# Side-chain swaps in a minibinder against a THUMP domain-containing protein

A site built mostly from loops, with aromatic and aliphatic side chains lying among arginines and a lysine, poses a mixed chemical problem. A binder has to cover the greasy patches while compensating the charged and backbone groups that it takes out of water. The site examined here belonged to a THUMP domain-containing protein from Thermoproteota, possibly represented by only one domain, and the binder was a 68-residue design with three helices.

Target sequence: MEEIKGGIEDLNIYKGVFRGYALYVTSERVIGAKMKRRGSELFKFLMGWRGSIKKSSTPLEWREEIVKIPTLTGEEASRVLEDLKGRIDFEVDKREIQKVELKKPGTLRPGHVKIRTTAGKEYTIGIVARATEDYEYLKKLFKSFCPDKLEVKE

Starting binder sequence: PSDAFEIIFEVLLAAYEERRRRNPNLVASRDEFRRLFDQVKEDYREDDFDLDLSDDDFERIYALIRRQ

Predicted complex (target, then binder):
Amino acid sequence: MEEIKGGIEDLNIYKGVFRGYALYVTSERVIGAKMKRRGSELFKFLMGWRGSIKKSSTPLEWREEIVKIPTLTGEEASRVLEDLKGRIDFEVDKREIQKVELKKPGTLRPGHVKIRTTAGKEYTIGIVARATEDYEYLKKLFKSFCPDKLEVKE
Amino acid sequence: PSDAFEIIFEVLLAAYEERRRRNPNLVASRDEFRRLFDQVKEDYREDDFDLDLSDDDFERIYALIRRQ
């Protein structure tokens, strides 16, 4: 039964032109997905309980908490995997990962997660400048998931 | 605004606010913001992220930051 090893959804990671992204690692694969945005019913439910969302012209002033998904098994893992189905952007079988390159964001410079497959395909997920919390979580996640394939660049 | 607009706006606003913490009377010049705008676009492009933003996008960002 597929287990979730961890996951993150945040406005400060992105892929291509889509700001806000989700990355999950499971017992079997890495899943890249579109983030649950403020318009989704699940997101509204999770965020609406905390009081009013502040109106802001910048994500820094709108600092919504990073959604970090713990290790999940059984029915909870199945529920999250079912929720992911409709928003999966890419998935890579764990056995087909050749390398994961993780670059730390700087003050003005982005970081990234680059996943290269044994078939030569590469998926690049950006980390917005100054998003060190996202970087640190992703580092822990991939270090736990595939330490022998992880290359960390400062 | 586009997602690229939001990314660069956030980065520039954070840089400006950090500078203002050090000097509360700071008023950022247009030339300084233009240089930062171009620098950030180039930094992202070098990492394969093309923030496809125009001069009009710069003017909108600058106006928003000045209002802060």

All structures and binding outcomes were predicted by computer, and none was measured. A script chose the swaps, and each variant was built on and compared with the template, the best design up to that point. Residues belong to the binder unless identified as the target's.

## The acidic face of helix 1 and the edge of helix 2

The first variant was p.Glu6Ile + p.Glu10Tyr, in helix 1. Glu6 had made a backbone hydrogen bond to target Arg19, while Glu10 had formed a salt bridge with that arginine and rested against target Pro59. The variant was predicted to bind far worse, and no reliable binding pose emerged. Removing negative charge near the arginine was a plausible cause, although the swaps were not separated.

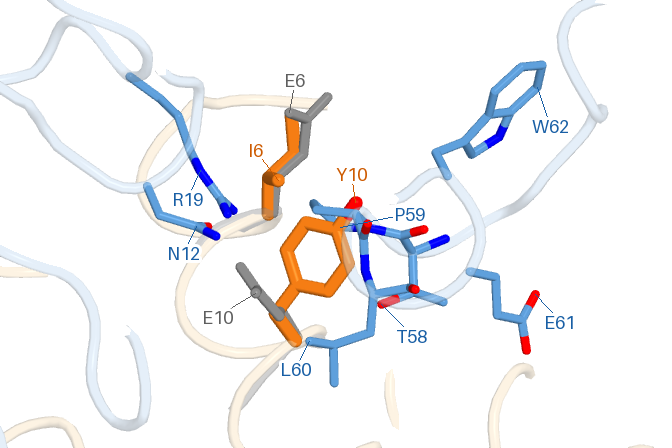
Swaps p.Glu6Ile + p.Glu10Tyr are overlaid on the template's pose near target Arg19 and Pro59, with old side chains in gray, new ones in orange and target residues in blue. Each close-up shows one of several predicted models, with close polar atoms joined by dashes; the text follows the consensus of the predictions, so the two can differ.

In helix 2, p.Gln39Glu put a charge on a residue that had no consistent contact with the target. It was computed to be highly unfavorable. The binder could not be placed with confidence, a result that the contacts did not explain.

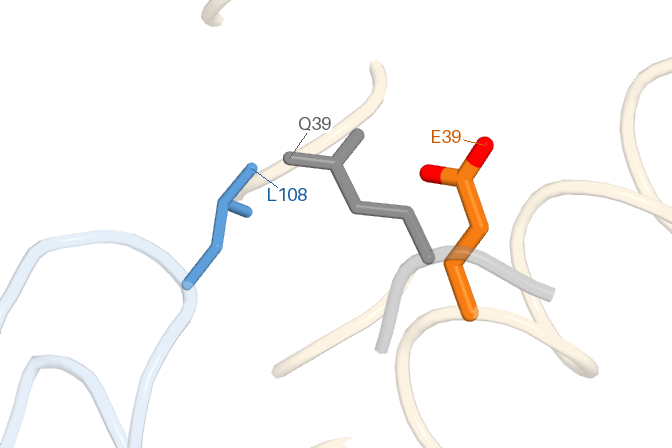
Swap p.Gln39Glu is shown with target Leu108.

Variant p.Ile7Arg + p.Phe9Arg + p.Glu10Leu altered helix 1. Ile7 had lain against target Tyr14 and Arg19, Phe9 had lacked a steady partner, and Glu10 had paired with target Arg19. Predicted binding was worse, with an uncertain pose. Adding arginines while removing an acid may have made the helix a poorer match for this basic site.

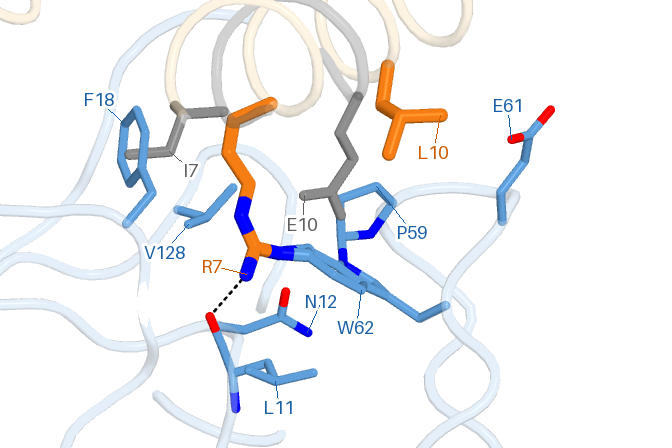
Swaps p.Ile7Arg + p.Glu10Leu appear with target Phe18, Pro59 and Val128.

Both contacting helices changed in p.Asp3Ile + p.Ala15Ile + p.Asp47Thr. Asp3 had leaned on target Arg19, and Ala15 had grazed target Leu108 and Arg130. Asp47 had formed a salt bridge with target Lys103, hydrogen-bonded to target His112 and touched target Pro110. The combination was predicted to bind far worse and yielded no dependable pose. A short, neutral threonine could not have kept the salt bridge, but either isoleucine might also have contributed.

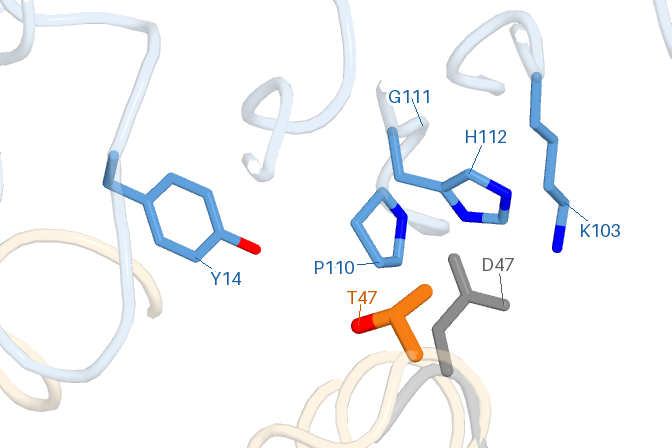
Swap p.Asp47Thr is overlaid on the template's pose beside target Lys103, Pro110 and His112.

On its own, p.Glu6Met replaced the glutamate that had made the backbone hydrogen bond to target Arg19. The swap was computed to be strongly unfavorable, leaving the binder's position unresolved. A backbone bond need not depend on the side chain, so the loss of charge may have mattered more in this template.

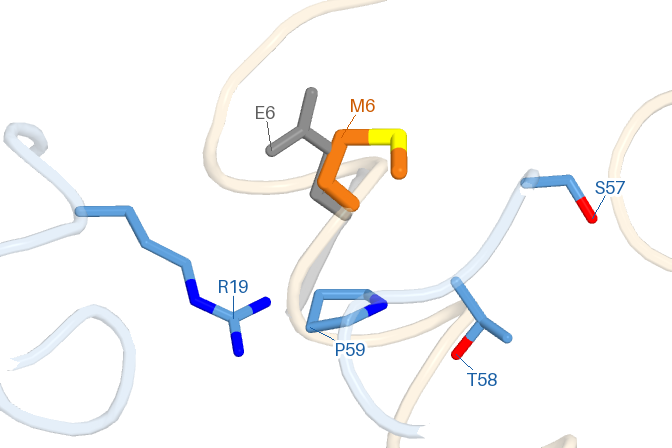
Swap p.Glu6Met is overlaid on the template's pose near target Arg19 and Pro59.

Variant p.Glu6Tyr + p.Leu13Ile + p.Ala14Asn changed the same glutamate along with Leu13, which had no regular contact, and Ala14, which had sat against target Arg130. It was predicted to bind far worse, and no trustworthy pose was found. The missing acid and the added bulk beside target Arg130 were both possible reasons.

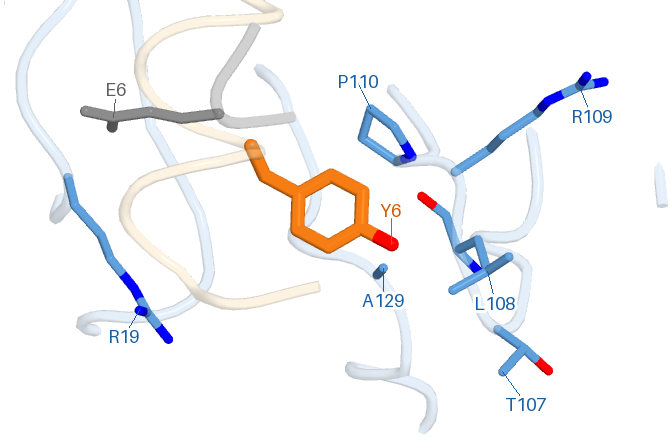
Swap p.Glu6Tyr is shown with target Arg19, Leu108, Arg109 and Pro110.

## The target loops around Leu108 and Ala129

Variant p.Ala14Leu + p.Tyr44Trp enlarged Ala14, the neighbor of target Arg130, and Tyr44 in helix 2. The tyrosine had packed against target Tyr14 and Pro110 and hydrogen-bonded to the backbone of target Ala129. The pair was computed to be highly unfavorable, with no reliable pose. Crowding at either position, or loss of the tyrosine hydroxyl, could have been responsible.

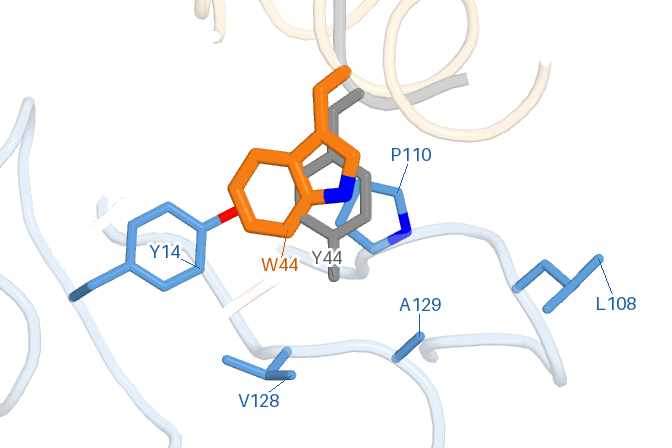
Swap p.Tyr44Trp is overlaid on the template's pose among target Tyr14, Pro110 and Ala129.

In p.Asp43Asn + p.Asp47Glu, one helix 2 acid was neutralized and another lengthened. Asp43 had formed a salt bridge with target Arg109, and Asp47 had engaged target Lys103, Pro110 and His112. This variant was predicted to bind better and became the template.

Asn43 gave up the salt bridge but hydrogen-bonded to target Arg109 and the backbone of target Leu108, packing against both residues. Glu47 kept the aspartate's partners, while Glu10 lost contact with target Pro59. An amide can donate hydrogen bonds as well as accept them, which may have suited this loop, though the longer reach of Glu47 could also have helped.

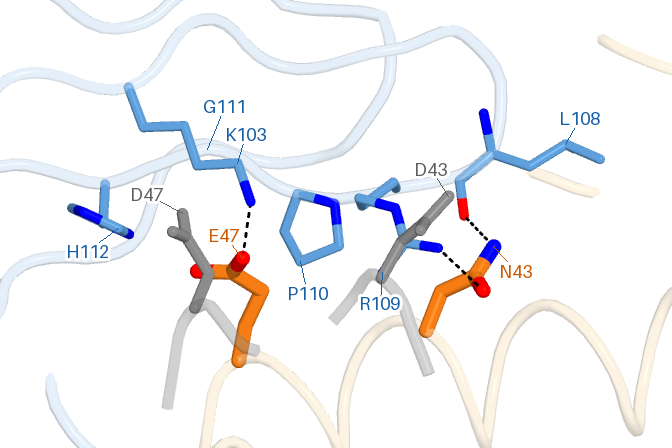
Swaps p.Asp43Asn + p.Asp47Glu appear with target Lys103, Leu108, Arg109 and His112.

Swap p.Val11Thr exchanged a methyl group for a hydroxyl in helix 1, where valine had touched target Leu108 and Ala129. It was computed to be favorable and was carried forward. Thr11 retained the leucine contact, and the binder shifted so that Phe9 met target Ile53 and Pro1 left target Phe43. Threonine gained no hydrogen bond to the target, so the benefit may have come from the altered seating.

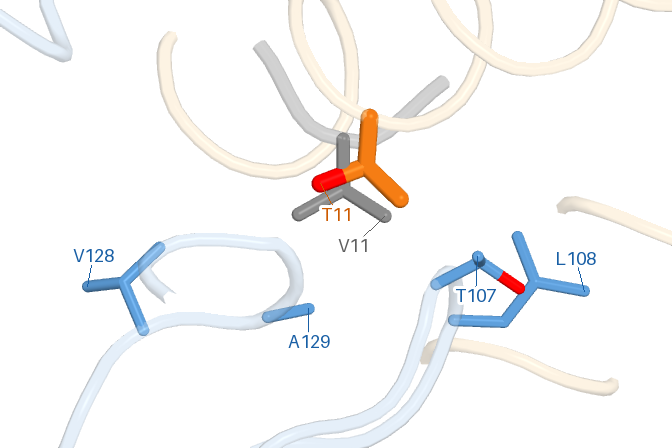
Swap p.Val11Thr is shown with target Thr107, Leu108, Val128 and Ala129.

## The rim and the aromatic center

Variant p.Glu17Lys + p.Arg67Phe changed residues in helices 1 and 3 that had no steady target partners. Predicted binding was about the same, and the template was retained. Lys17 only brushed target Ser57, and Phe67 found no partner. In a shifted pose, Leu36 reached target Leu108 while Phe9 left target Ile53. Both swapped positions were probably too peripheral to matter much.

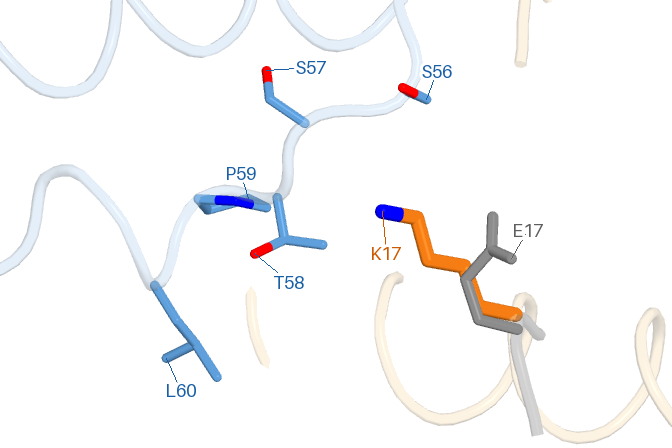
Swap p.Glu17Lys appears with target Ser56, Ser57 and Pro59.

Variant p.Asn43Glu + p.Tyr44Met + p.Phe49Tyr covered helix 2 and the following loop. Asn43 had bonded to target Leu108 and Arg109, Tyr44 had nestled among target Tyr14, Phe18, Pro110 and Ala129, and Phe49 had covered target Tyr14, Gly16, Val17 and Phe18. The variant was predicted to bind far worse and had no well-defined pose. Losing the amide donor at 43 or the phenol ring at 44 could have accounted for this, but no swap was isolated.

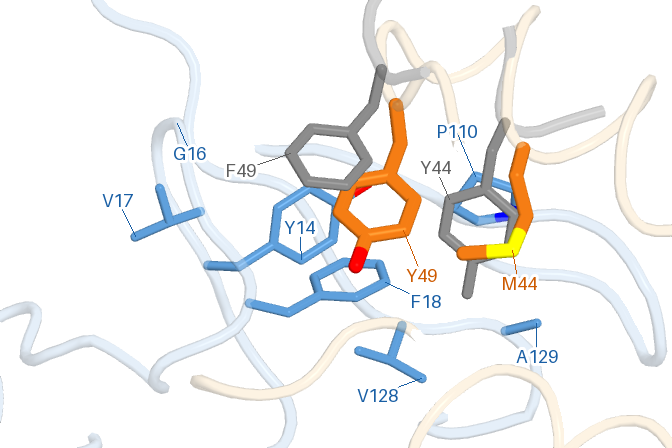
Swaps p.Tyr44Met + p.Phe49Tyr are overlaid on the template's pose near target Tyr14, Phe18 and Pro110.

In helix 1, p.Ile7Asp + p.Glu17Tyr + p.Glu18Trp replaced an isoleucine now lying against target Phe18 and Val128, the unengaged Glu17, and a glutamate paired with target Arg130. The set was computed to be strongly unfavorable, and the pose was uncertain. Placing a carboxylate on a hydrophobic patch and removing a salt bridge were both likely costs.

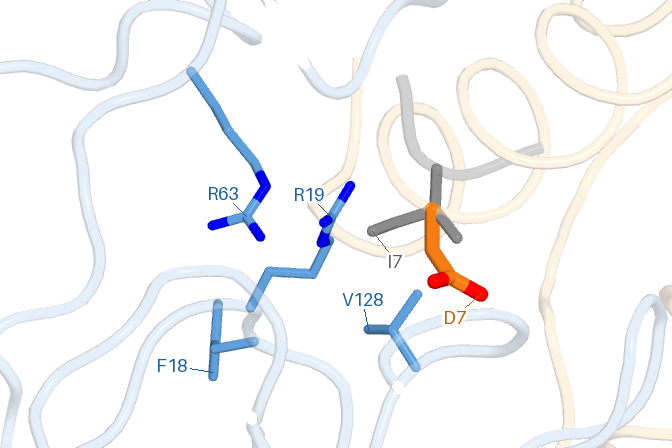
Swap p.Ile7Asp is shown with target Phe18, Arg19 and Val128.

Variant p.Glu6Asp + p.Ile7Leu + p.Tyr44Phe exchanged each residue for a close relative. Glu6 had only skimmed target Phe45 in this template, Ile7 had touched target Phe18 and Val128, and Tyr44 had bonded to the backbone of target Ala129. Binding was predicted to be far worse.

The binder moved, with Asp6 grazing target Arg19, Leu7 meeting target Arg19 and Val128, and Phe9 leaving target Ile53. Phe44 stayed against target Pro110 and Ala129 but lacked the hydrogen bond and the contacts with target Tyr14 and Phe18. Those losses probably explained part of the decline.

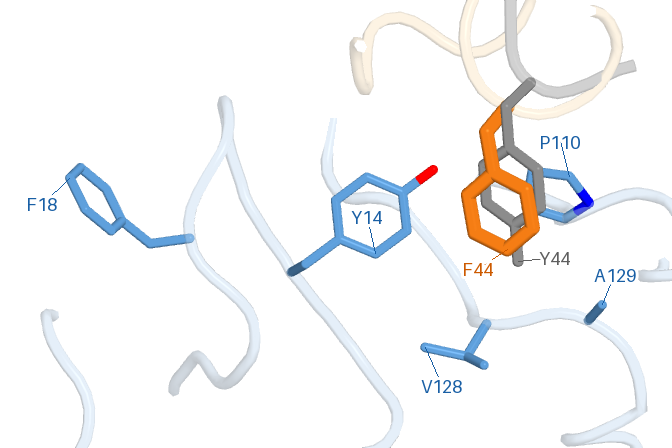
Swap p.Tyr44Phe appears with target Tyr14, Phe18, Pro110 and Ala129.

Swap p.Glu6Met was then repeated on the current template, where the glutamate had only its marginal contact with target Phe45. It was computed to be roughly neutral and was not kept. Met6 settled against target Leu46, while Phe9 lost target Ile53. The contrast with the earlier result suggested that the value of Glu6 depended on the pose and the rest of the interface.

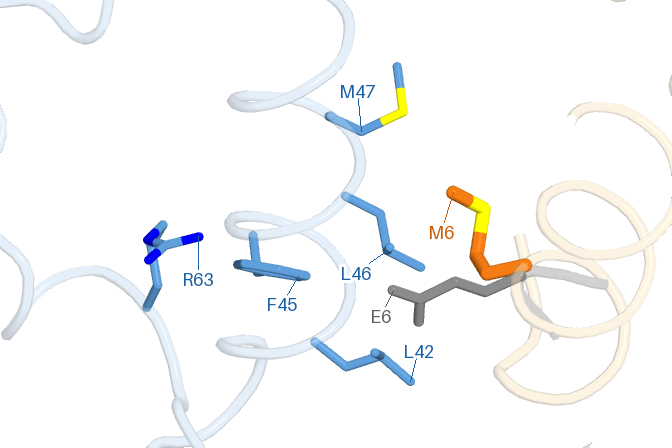
Swap p.Glu6Met is shown with target Leu42, Phe45 and Leu46.

Variant p.Asp3Ser + p.Leu36Glu + p.Glu47Lys redistributed charge. Asp3 had rested on target Phe18, Leu36 had lightly touched target Leu108, and Glu47 had formed the salt bridge with target Lys103. The variant was predicted to bind worse.

Ser3 met target Arg19, Glu36 had no steady contact, and Lys47 kept target Pro110 and His112 but lost the salt bridge. The pose also shifted, bringing Pro1 to target Phe43 and moving Phe9 from target Ile53 to target Leu46. Like charges at position 47 and target Lys103 offered a reasonable, though unisolated, explanation.

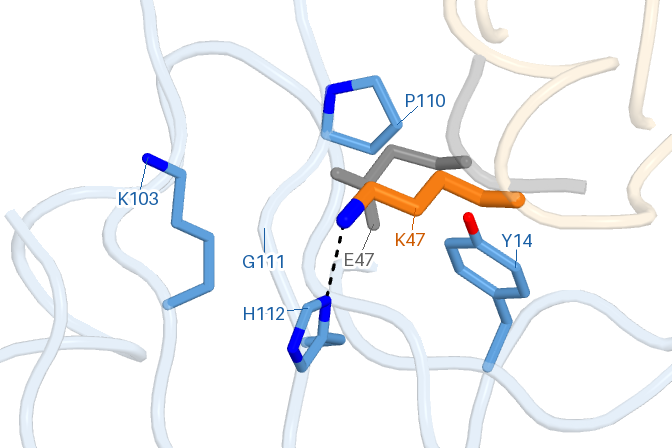
Swap p.Glu47Lys appears with target Lys103, Pro110 and His112.

Made alone, p.Tyr44Phe removed just the hydroxyl from the tyrosine that had bonded to the backbone of target Ala129. The swap was computed to be unfavorable. The ring still touched target Tyr14, Pro110 and Ala129, but the hydrogen bond and the contact with target Phe18 disappeared, and Phe9 left target Ile53 as the binder shifted. The hydroxyl therefore appeared to help anchor the ring.

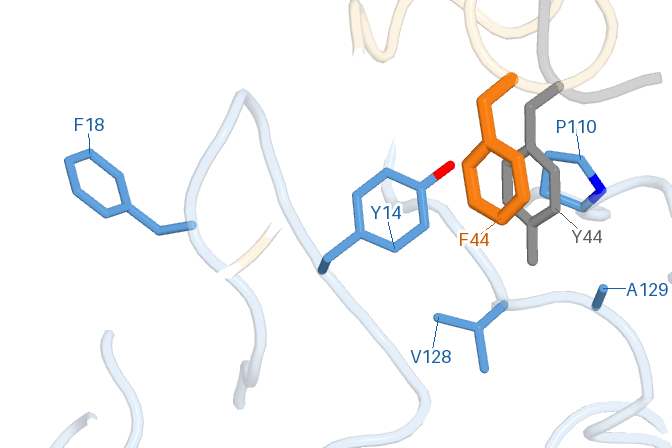
Swap p.Tyr44Phe is shown among target Tyr14, Phe18, Pro110, Val128 and Ala129.

## The flanks at target Arg130 and Val17

Swap p.Ala15Gly removed a helix 1 methyl group at a position that had glancing contact with target Leu108. Predicted binding was essentially unchanged, so the template stood. Gly15 just reached target Arg130, and a shift brought Pro1 to target Phe43 and moved Phe9 from target Ile53 to target Leu46. The methyl group seemed to contribute little.

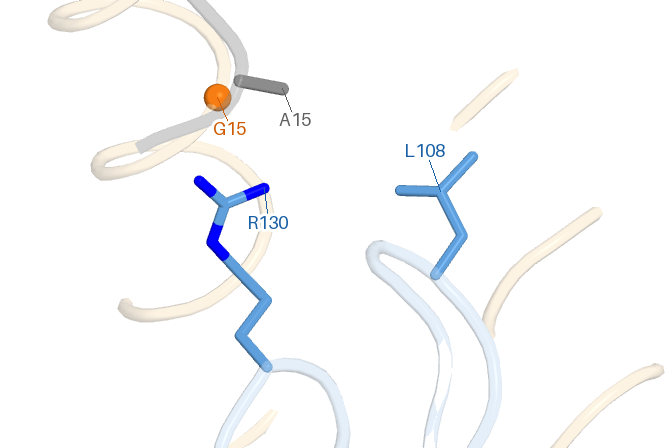
Swap p.Ala15Gly appears with target Leu108 and Arg130.

Variant p.Tyr44Val + p.Phe49Tyr changed the tyrosine bonded to target Ala129 and the phenylalanine spread over target Tyr14, Gly16, Val17 and Phe18. It was predicted to bind far worse and could not be reliably positioned. Valine offers neither a ring nor a hydroxyl, which made position 44 the likelier cause, in keeping with the other variants there.

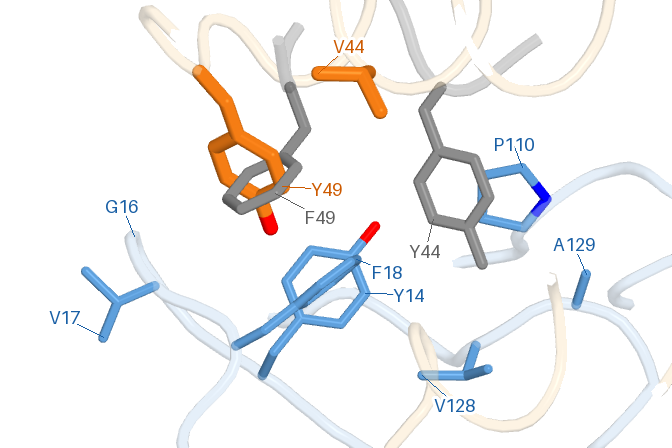
Swaps p.Tyr44Val + p.Phe49Tyr are overlaid on the template's pose near target Tyr14, Val17 and Pro110.

Variant p.Ala14Gly + p.Glu18Asp + p.Phe49Tyr shortened two helix 1 residues and added a hydroxyl in the loop. Ala14 had packed against target Arg130, Glu18 had formed a salt bridge with it, and Phe49 had covered the patch around target Tyr14 and Val17. The combination was computed to be favorable and became the template.

Gly14 made a backbone hydrogen bond to target Arg130, and Asp18 preserved the salt bridge. Tyr49 lay against target Tyr14 and Val17 and hydrogen-bonded to the latter's backbone, while Phe9 left target Ile53 in the shifted pose. Smaller side chains may have let the arginine approach the helix, and the hydroxyl may have secured the loop, but their separate effects were unknown.

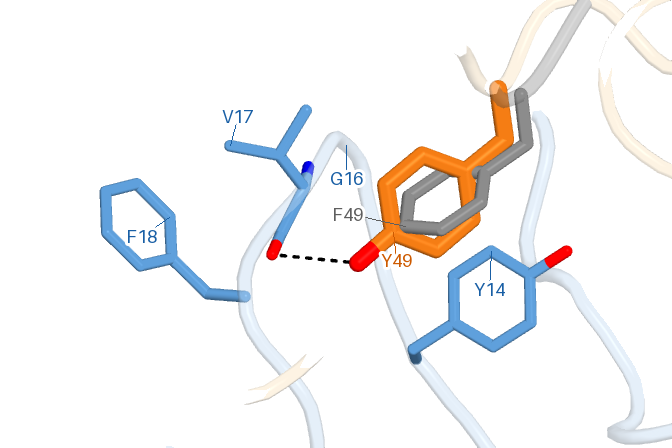
Swap p.Phe49Tyr is shown with target Tyr14, Gly16, Val17 and Phe18.

## The interface as a whole

The best design carried p.Val11Thr + p.Ala14Gly + p.Glu18Asp + p.Asp43Asn + p.Asp47Glu + p.Phe49Tyr. It was predicted to bind far better than the starting design, and its interface was modelled with confidence.

Best binder sequence: PSDAFEIIFETLLGAYEDRRRRNPNLVASRDEFRRLFDQVKENYREEDYDLDLSDDDFERIYALIRRQ

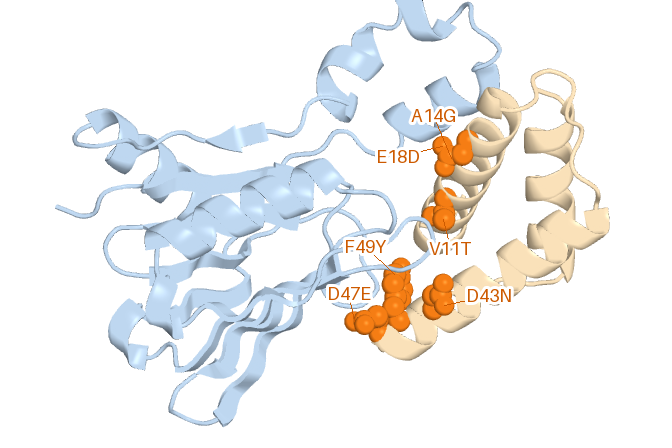
The whole final complex is shown with the target in pale blue, the binder in pale orange and side chains that differ from the start as orange spheres.

The predictions favored side chains that combined packing with hydrogen bonds to the target's loop backbones. The clearest case was Tyr44, which bonded to target Ala129 and for which even phenylalanine fell short. Asn43 at target Leu108 and Tyr49 at target Val17 followed the same pattern, although each was adopted alongside other swaps. Compact residues covered the hydrophobic spots, with Ile7 against target Val128 and both Thr11 and Val40 against target Leu108.

Around this center, the predictions favored acids facing the target's bases: Glu6 and Glu10 at target Arg19, Asp18 at target Arg130, Glu46 at target Arg109 and Glu47 at target Lys103. Position 14 fared best in designs that kept it small. The changes to avoid, judged mostly from combined swaps, were replacing Tyr44, putting a charge at position 7, enlarging position 14 and removing the acids at 10, 18 or 47. An acid at position 39 was also strongly disfavored in the starting design, so even positions without steady contacts could not be assumed free to change.